# Mutating a minibinder against UPF0102 protein DCQ12_06015

The target was UPF0102 protein DCQ12_06015 from Candidatus Cloacimonadota.

Target sequence: MDKNSPYQLSRLGEELAAKYLVSKGYTLLSKNFRTKNGEIDIIVHNDTHLVFVEVKTRRFHSIDAALQTITRRKRYHITQAALVYINQSPNFVKHESRFDIILVFEDKRTNTFSIKHFPDAFHPVFEYNKKR

Starting binder: MNLGKQGKFYIRALKGEAEFIEKLIEELKKASEKDREKVREDLKEAIDNYIKTASKFVKFIKELQ

The two are predicted to dock like this:
């Protein structure tokens, strides 16, 4: 197995997360949805929810450390991108919106990945302290 | 435009800010003398975030047709 850069590992993690969500019955709407003010890694839906997903991929297992990297600033930018998506997507009027986190951990001993899914992991953010 | 969806985002944001304020109040009750000032500063920032979010929500409501 060749050496994976942090960038290549991140892309693999996003692919695994998307497959995981589809396997759980979600329909994939978008990957890497980018706007001027933010981006969303994965957007999916089911019958009741429109879900905006942030993916973090790590070789080292620490749920708390991985969750801490999803800062208030990051949540602000995800919120802005989510509003753009919703304004462009009239089909989801009756769906409730949800922000999820998926953590993808590489276990190098078994050469496998594990996924931890946190539904409704954070609320929208409209303000953040620029210093932090 | 999904005006109802954006309004719900503001409501959920305010609920989230309020829940965080509540957690910081509980943390302040348990804080050692060493940690108390940091928790107090975090609480002030959380309240400021709530106020600014509410102000943006008011502005959003004023712009509805």
């Amino acid at each position: 197995m060749d050496k994976n850069s942090p960038y290549q590992l991140s892309r693999l993690g996003e692919e695994l997360a998307a497959k995981y969500l589809v396997s759980k019955g979600y329909t994939l709407l978008s990957k890497n949805f980018r706007t001027k003010n933010g981006e969303i890694d994965i957007i999916v839906h089911n019958d009741t929810h429109l879900v905006f997903v942030e993916v973090k991929t790590r070789r080292f297992h620490s749920i708390d450390a991985a969750l801490q990297t999803i800062t208030r600033r990051k949540r602000y930018h995800i919120t802005q991108a989510a509003l753009v998506y919703i304004n462009q997507s009239p089909n989801f009027v009756k769906h409730e919106s949800r922000f999820d986190i998926i953590l993808v951990f590489e276990d190098k001993r078994t050469n496998t990945f594990s996924i931890k899914h946190f539904p409704d992991a954070f609320h929208p953010v409209f303000e953040y302290n620029k210093k932090r | 435009m999904n005006l109802g969806k954006q309004g719900k985002f503001y409501i959920r944001a305010l609920k989230g800010e309020a829940e965080f304020i509540e957690k910081l109040i509980e943390e302040l009750k348990k804080a050692s003398e060493k940690d108390r000032e940091k928790v107090r500063e975090d609480l002030k920032e959380a309240i400021d975030n709530y106020i600014k979010t509410a102000s943006k929500f008011v502005k959003f409501i004023k712009e509805l047709q």

All structures and effects described here were predicted by computation, not measured.

## Trial 1

The starting binder, serving as template, received asparagine 2 to phenylalanine, lysine 5 to arginine, glutamine 6 to proline and glutamate 19 to arginine. Asn2 and Lys5 had touched target Ile86, Gln6 target Leu83, and Glu19, faintly, target His123.

Together the mutations appeared unfavorable to predicted binding. Phe2 found no lasting partner, Arg5 lost target Val93 and His95, and Pro6 only grazed Leu83. Proline may also have strained the first helix.

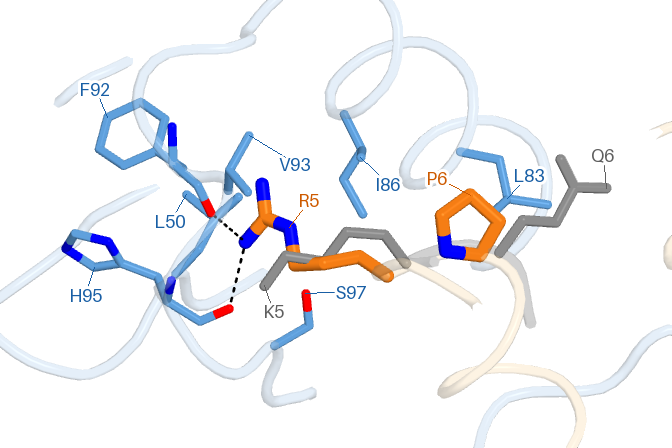
Lysine 5 to arginine and glutamine 6 to proline near target Leu83, Ile86 and Phe92, with old side chains gray, new ones orange and target residues blue. Dashes in these pictures mark polar contacts in a single prediction; a bond that most other predictions lack is treated as absent in the text.

## Trial 2

The mutations were asparagine 2 to tyrosine, phenylalanine 9 to glycine, tyrosine 10 to threonine and threonine 53 to phenylalanine. Asn2 had bonded to target Ile86. Phe9 had occupied a hydrophobic pocket including target Leu83, Phe99 and Phe126, the last also touched by binder Tyr10 and Thr53.

Swapped into the template, they severely impaired predicted binding. No reliable complex emerged, plausibly because glycine left the pocket empty.

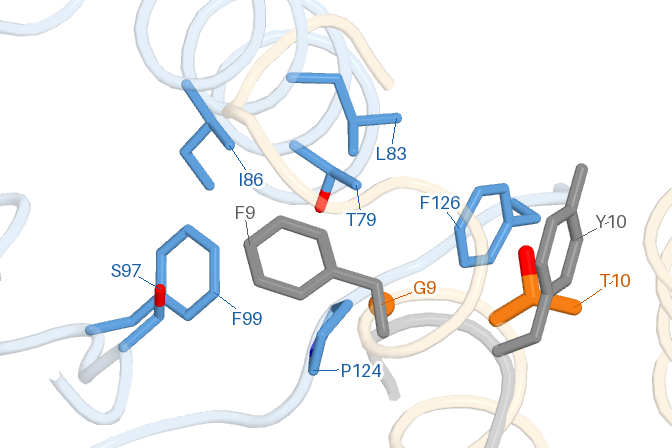
Phenylalanine 9 to glycine and tyrosine 10 to threonine, overlaid on the earlier pose near target Phe99 and Phe126.

## Trial 3

This trial paired lysine 5 to methionine with arginine 12 to serine. Lys5 had lain against target Ile86 and Val93 and bonded to the backbone of Phe92 and His95. Arg12 had bonded to target Ser97 and formed a salt bridge with Asp120.

Modelled binding came out stronger, and this design became the template. Met5 nestled among target Leu50, Ile86, Phe92, His95 and Ser97, a largely nonpolar site likely to suit an uncharged chain. Ser12 hydrogen-bonded to target His123, while binder Phe9 exchanged target Thr79 for Phe52. Either mutation could have supplied the gain.

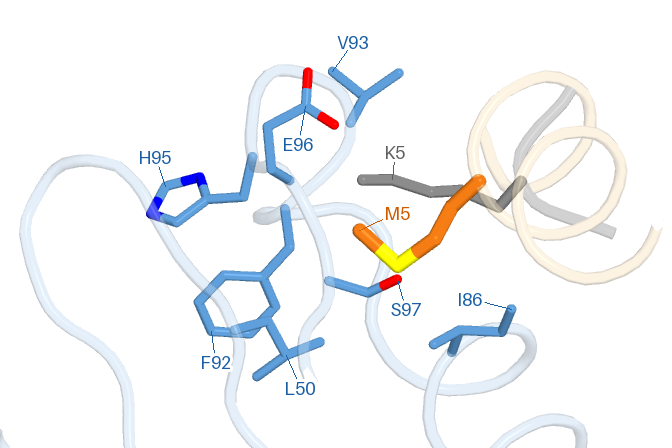
Lysine 5 to methionine among target Leu50, Ile86, Phe92 and His95.

## Trial 4

The binder received phenylalanine 9 to isoleucine, tyrosine 10 to aspartate, glycine 16 to serine and glutamate 45 to lysine. Phe9 and Tyr10 had shared target Phe126, Gly16 had skimmed target His123, and Glu45 had bonded to target Asn129.

The predicted verdict was greatly reduced binding. The binder could not be placed with confidence; losing both aromatic rings and setting a charge beside Phe126 were plausible causes.

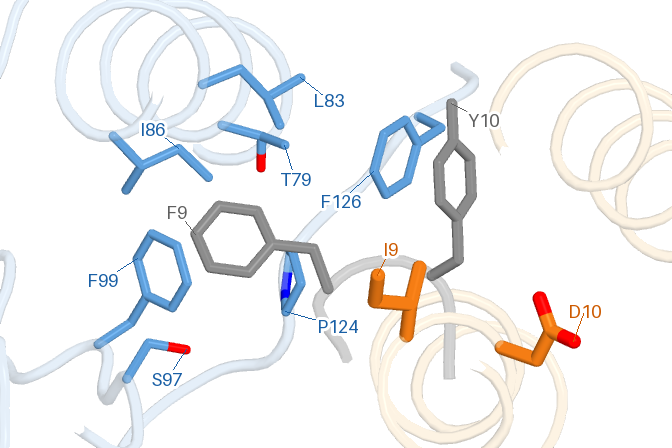
Phenylalanine 9 to isoleucine and tyrosine 10 to aspartate, overlaid on the earlier pose near target Leu83 and Phe126.

## Trial 5

Next came lysine 8 to histidine, phenylalanine 9 to methionine, serine 12 to threonine and glutamate 17 to aspartate. Lys8 and Glu17 had formed salt bridges with target Glu96 and Arg72, Phe9 had filled its pocket, and Ser12 had bonded to target His123.

These made computed binding weaker. Asp17 kept its bridge, but His8 did not, and Thr12 lost the His123 bonds. Met9 missed target Phe52, Ala82 and Ile86, suggesting that a slender chain filled the pocket incompletely.

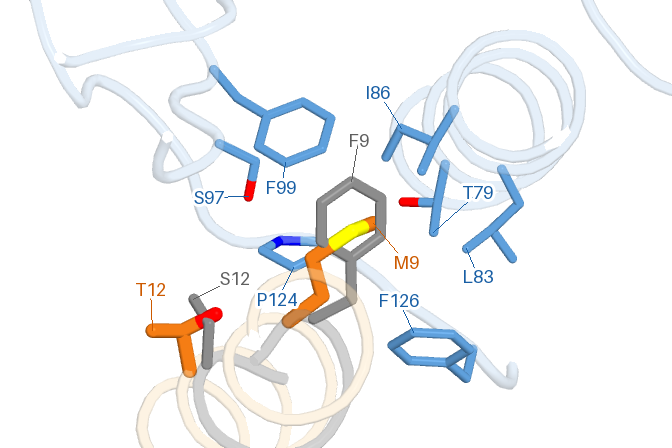
Phenylalanine 9 to methionine and serine 12 to threonine near target Phe99, Pro124 and Phe126.

## Trial 6

The mutations were tyrosine 10 to methionine, asparagine 49 to tryptophan, lysine 52 to tyrosine and lysine 56 to tyrosine. Tyr10 had touched target Phe126. The others, on the second helix, had met target Glu127, with Asn49 also reaching Arg72.

The combination seemed unfavorable to modelled binding. Trp49 spread along the target loop to Lys130, but Tyr56 lost both a salt bridge to Glu127 and a bond to Phe126's backbone. Broader contact perhaps failed to repay the lost polar interactions.

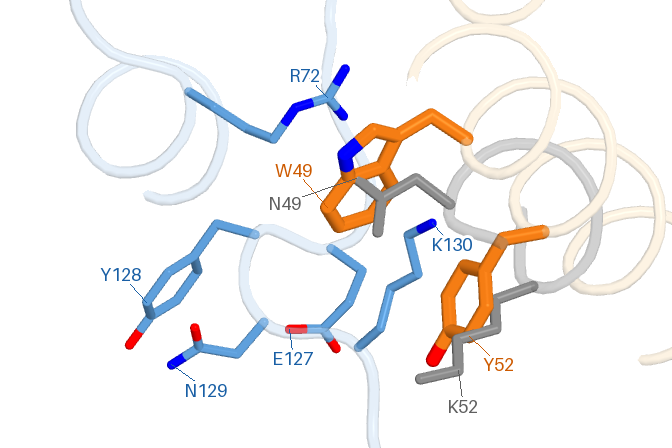
Asparagine 49 to tryptophan and lysine 52 to tyrosine beside target Arg72 and Glu127 through Lys130.

## Trial 7

Methionine 5 to leucine accompanied glutamate 17 to glutamine. Met5 had reached between target Leu50 and Phe92, and Glu17 had paired with target Arg72.

In the template, these changes sharply impaired predicted binding, leaving no trustworthy arrangement. Leucine's branching may have fitted poorly, or neutral glutamine may have forfeited a needed charge pair.

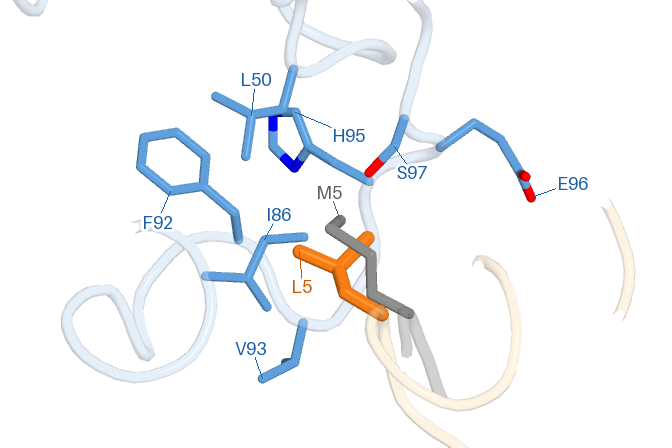
Methionine 5 to leucine near target Leu50, Ile86 and Phe92.

## Trial 8

Phenylalanine 9 to alanine accompanied lysine 56 to methionine. Phe9 had occupied the target's pocket, while Lys56 had held target Glu127 and the Phe126 backbone.

Computed binding came out far weaker than the template's. Both new residues touched only Phe126. Alanine was presumably too small for the pocket, and methionine could not replace lysine's polar bonds.

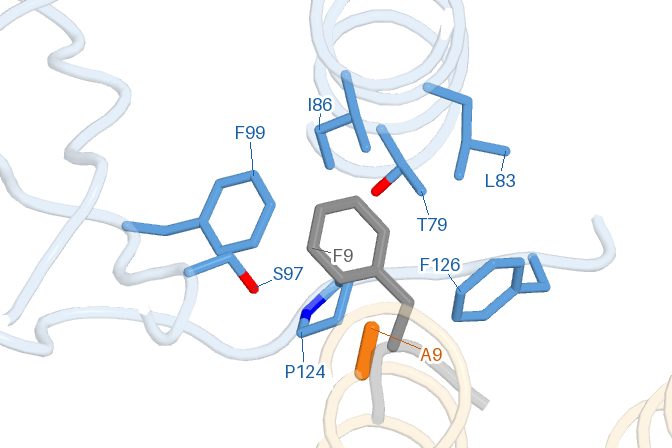
Phenylalanine 9 to alanine amid target Leu83, Ile86, Phe99 and Phe126.

## Trial 9

The binder received tyrosine 10 to tryptophan, lysine 15 to glutamate, glutamate 17 to aspartate and glutamate 45 to asparagine. The old residues had contacted target Phe126, His123, Arg72 and Asn129, respectively.

The prediction was for much reduced binding. Trp10 and Asp17 kept their partners, Glu15 merely brushed His123, and Asn45 disengaged. These modest shifts did not explain so large a decline.

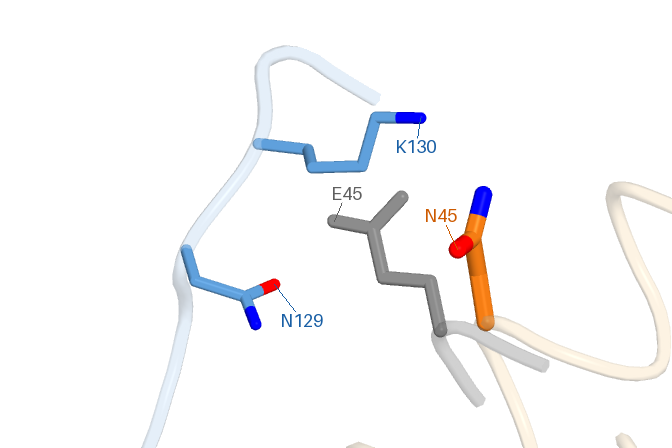
Glutamate 45 to asparagine near target Asn129 and Lys130.

## Trial 10

This trial combined methionine 5 to isoleucine, phenylalanine 9 to tyrosine, glutamate 17 to aspartate and threonine 53 to valine. Met5 and Phe9 had flanked target Ile86, Glu17 had paired with target Arg72, and Thr53 had touched target Phe126.

They made predicted binding far weaker. Asp17 and Val53 stayed engaged, but Ile5 retained only target Ile86 and Ser97, probably lacking methionine's reach. Tyr9 bonded to Ser97 yet lost target Phe52 and Ala82, as though its hydroxyl hindered seating.

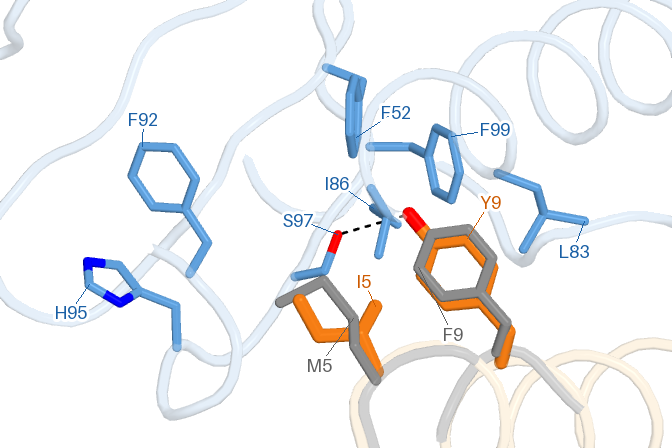
Phenylalanine 9 to tyrosine and methionine 5 to isoleucine near target Phe52, Ile86 and Ser97.

## Trial 11

The mutations were methionine 1 to glutamate, phenylalanine 9 to glutamate, glutamate 17 to glutamine and lysine 52 to alanine. Met1 had grazed target Pro90 and Val93, Phe9 had filled the pocket, and Glu17 and Lys52 had met target Arg72 and Glu127.

The set appeared highly unfavorable to computed binding. Placement became uncertain, likely in part because burying a carboxylate among hydrophobic residues is costly.

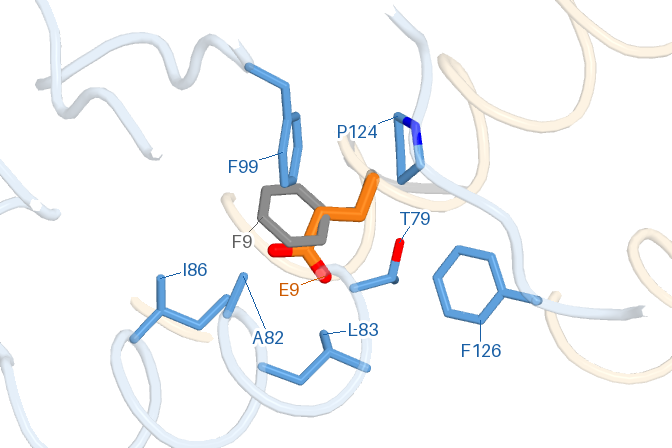
Phenylalanine 9 to glutamate, overlaid on the earlier pose among target Leu83, Ile86 and Phe99.

## Trial 12

The binder received glutamine 6 to tryptophan, lysine 8 to tyrosine, lysine 15 to tyrosine and lysine 56 to alanine. These positions had contacted target Leu83, Glu96, His123 and Glu127, respectively.

Swapped in, they greatly impaired modelled binding, and no dependable complex formed. The bulky rings may have crowded the interface, while the lysines that paired with Glu96 and Glu127 were gone.

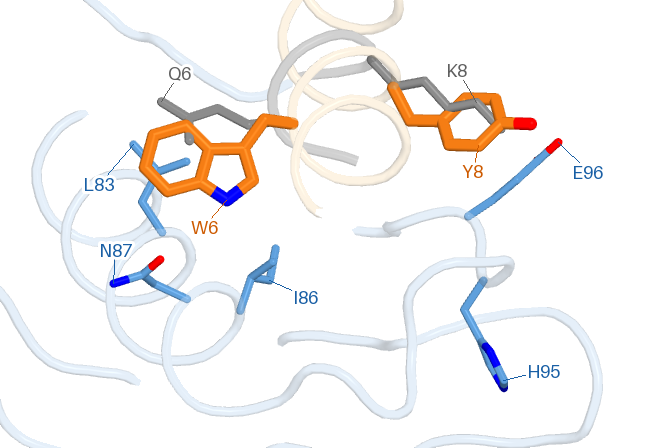
Glutamine 6 to tryptophan and lysine 8 to tyrosine near target Leu83, Asn87 and Glu96.

## Trial 13

Next came lysine 8 to asparagine, tyrosine 10 to glutamate, glutamate 19 to phenylalanine and lysine 56 to leucine. The lysines had paired with target Glu96 and Glu127, Tyr10 had touched target Phe126, and Glu19 had bonded to target His123.

Predicted binding came out much weaker. Both salt bridges and Glu19's bond disappeared, and Glu10 lay against Phe126. Removing positive charge while adding an acid probably suited the target's glutamates poorly.

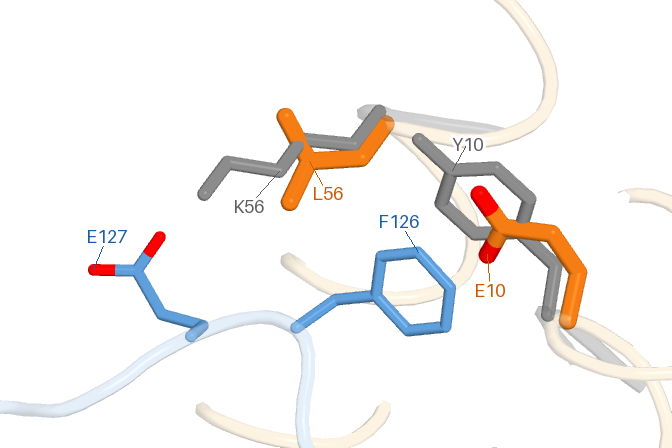
Lysine 56 to leucine and tyrosine 10 to glutamate beside target Phe126 and Glu127.

## Trial 14

Methionine 5 to arginine accompanied glycine 16 to proline. Met5 had rested against target Leu50, Ile86 and Phe92, and Gly16 had skimmed target His123.

The prediction was a steep reduction in binding, with no credible docking position. Arginine returned charge to a nonpolar site, but an earlier Arg5 variant had still docked, so proline's disruption of the helix may have contributed.

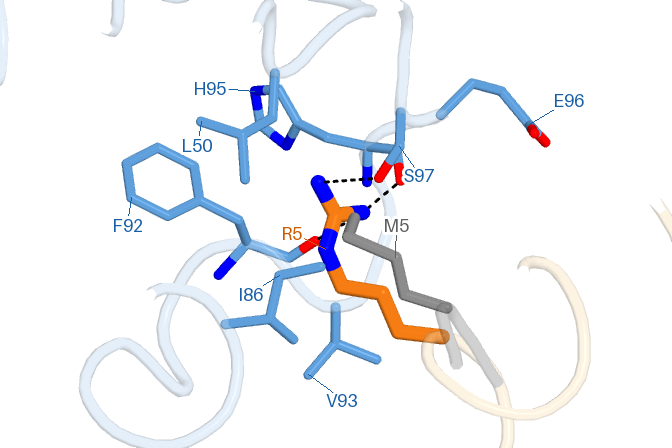
Methionine 5 to arginine near target Leu50, Ile86 and Phe92.

## Trial 15

The mutations were methionine 1 to serine, tyrosine 10 to phenylalanine, lysine 15 to glutamate and asparagine 49 to phenylalanine. Met1 had grazed the target, Tyr10 had touched target Phe126, Lys15 target His123, and Asn49 target Arg72 and Glu127.

They made predicted binding stronger, and this design became the template. Ser1 and Glu15 contributed little contact, and Phe10 stayed against Phe126. Phe49 extended to target Tyr128 and Asn129, as tryptophan had, but this time the binder retained Lys52 and Lys56. That coverage plausibly helped, although no variant isolated it.

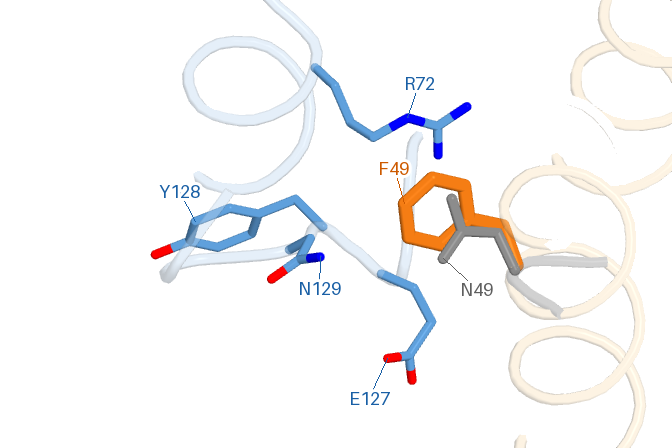
Asparagine 49 to phenylalanine against target Arg72, Glu127, Tyr128 and Asn129.

## Trial 16

Phenylalanine 9 to leucine accompanied glutamate 17 to isoleucine. Phe9 had filled the pocket, and Glu17 had paired with target Arg72.

The pair seemed strongly unfavorable to modelled binding. Leu9 missed target Phe52, Ala82 and Ser97, and Ile17 lost the salt bridge. Hydrophobicity alone apparently replaced neither the ring nor the charge.

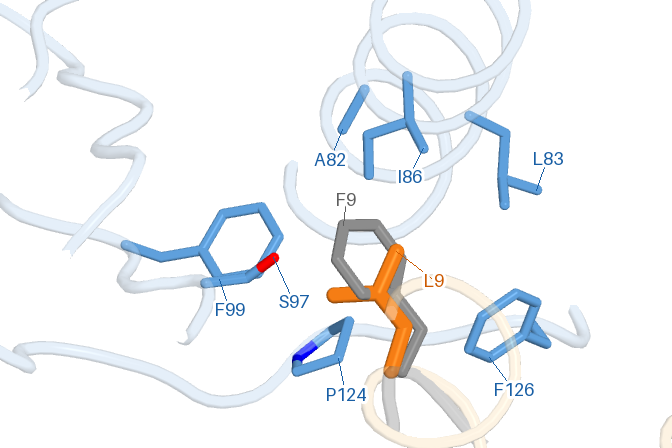
Phenylalanine 9 to leucine among target Ala82, Leu83, Phe99 and Phe126.

## Trial 17

Asparagine 2 to leucine accompanied glutamate 19 to serine. Asn2 no longer had a persistent partner, while Glu19 had bonded to target His123.

These changes left predicted binding essentially unaltered, and the template was kept. Neither new residue engaged the target, suggesting that Glu19's bond was dispensable.

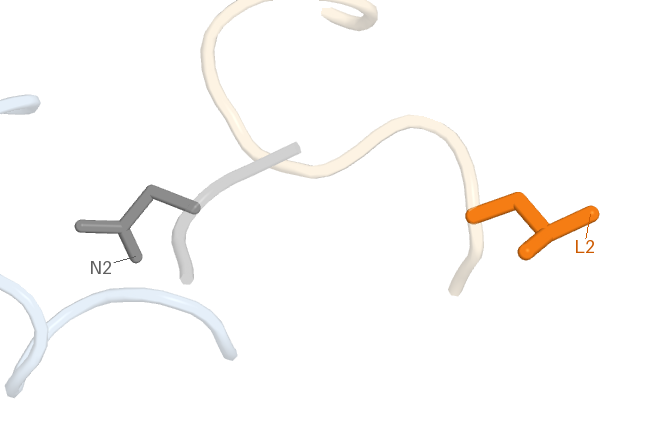
Asparagine 2 to leucine, with the old binder overlaid on the new pose and no target residue close enough to draw.

## What the predictions favored

The best design came from trial 15 and had far stronger predicted binding than the start, with a confidently modelled interface. It carried Met5 and Ser12 from trial 3, plus Ser1, Phe10, Glu15 and Phe49.

Final binder: SNLGMQGKFFISALEGEAEFIEKLIEELKKASEKDREKVREDLKEAIDFYIKTASKFVKFIKELQ

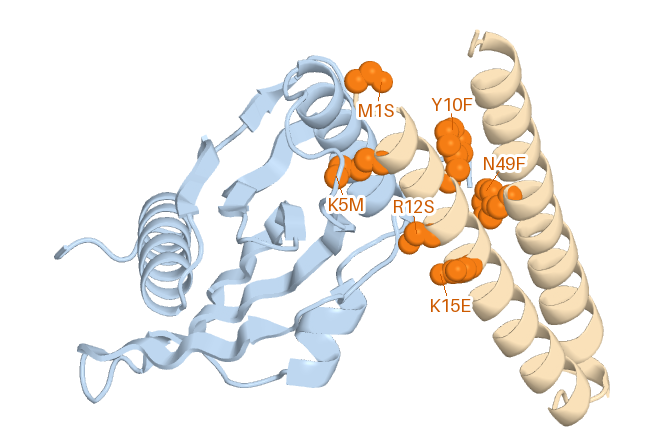
The final complex, with the target pale blue, the binder pale orange and side chains differing from the start as orange spheres.

Because mutations always came in groups, these preferences remained inferences. The predictions most consistently favored phenylalanine at binder position 9, in the pocket lined by target Phe52, Leu83, Ile86, Phe99 and Phe126. Every variant replacing it fared worse. Beside it, they favored long, unbranched, uncharged methionine at 5 and serine at 12, bonding to target His123. Phenylalanines at 10 and 49 suited the target loop from Phe126 to Asn129.

Around this core, the predictions favored binder Lys8, Glu17 and Lys56 opposite target Glu96, Arg72 and Glu127, and Glu45 beside target Asn129 and Arg132. Binder positions 2 and 19 appeared tolerant. The changes to avoid were shrinking or charging position 9, putting proline in the first helix, and trading salt bridges for neutral side chains.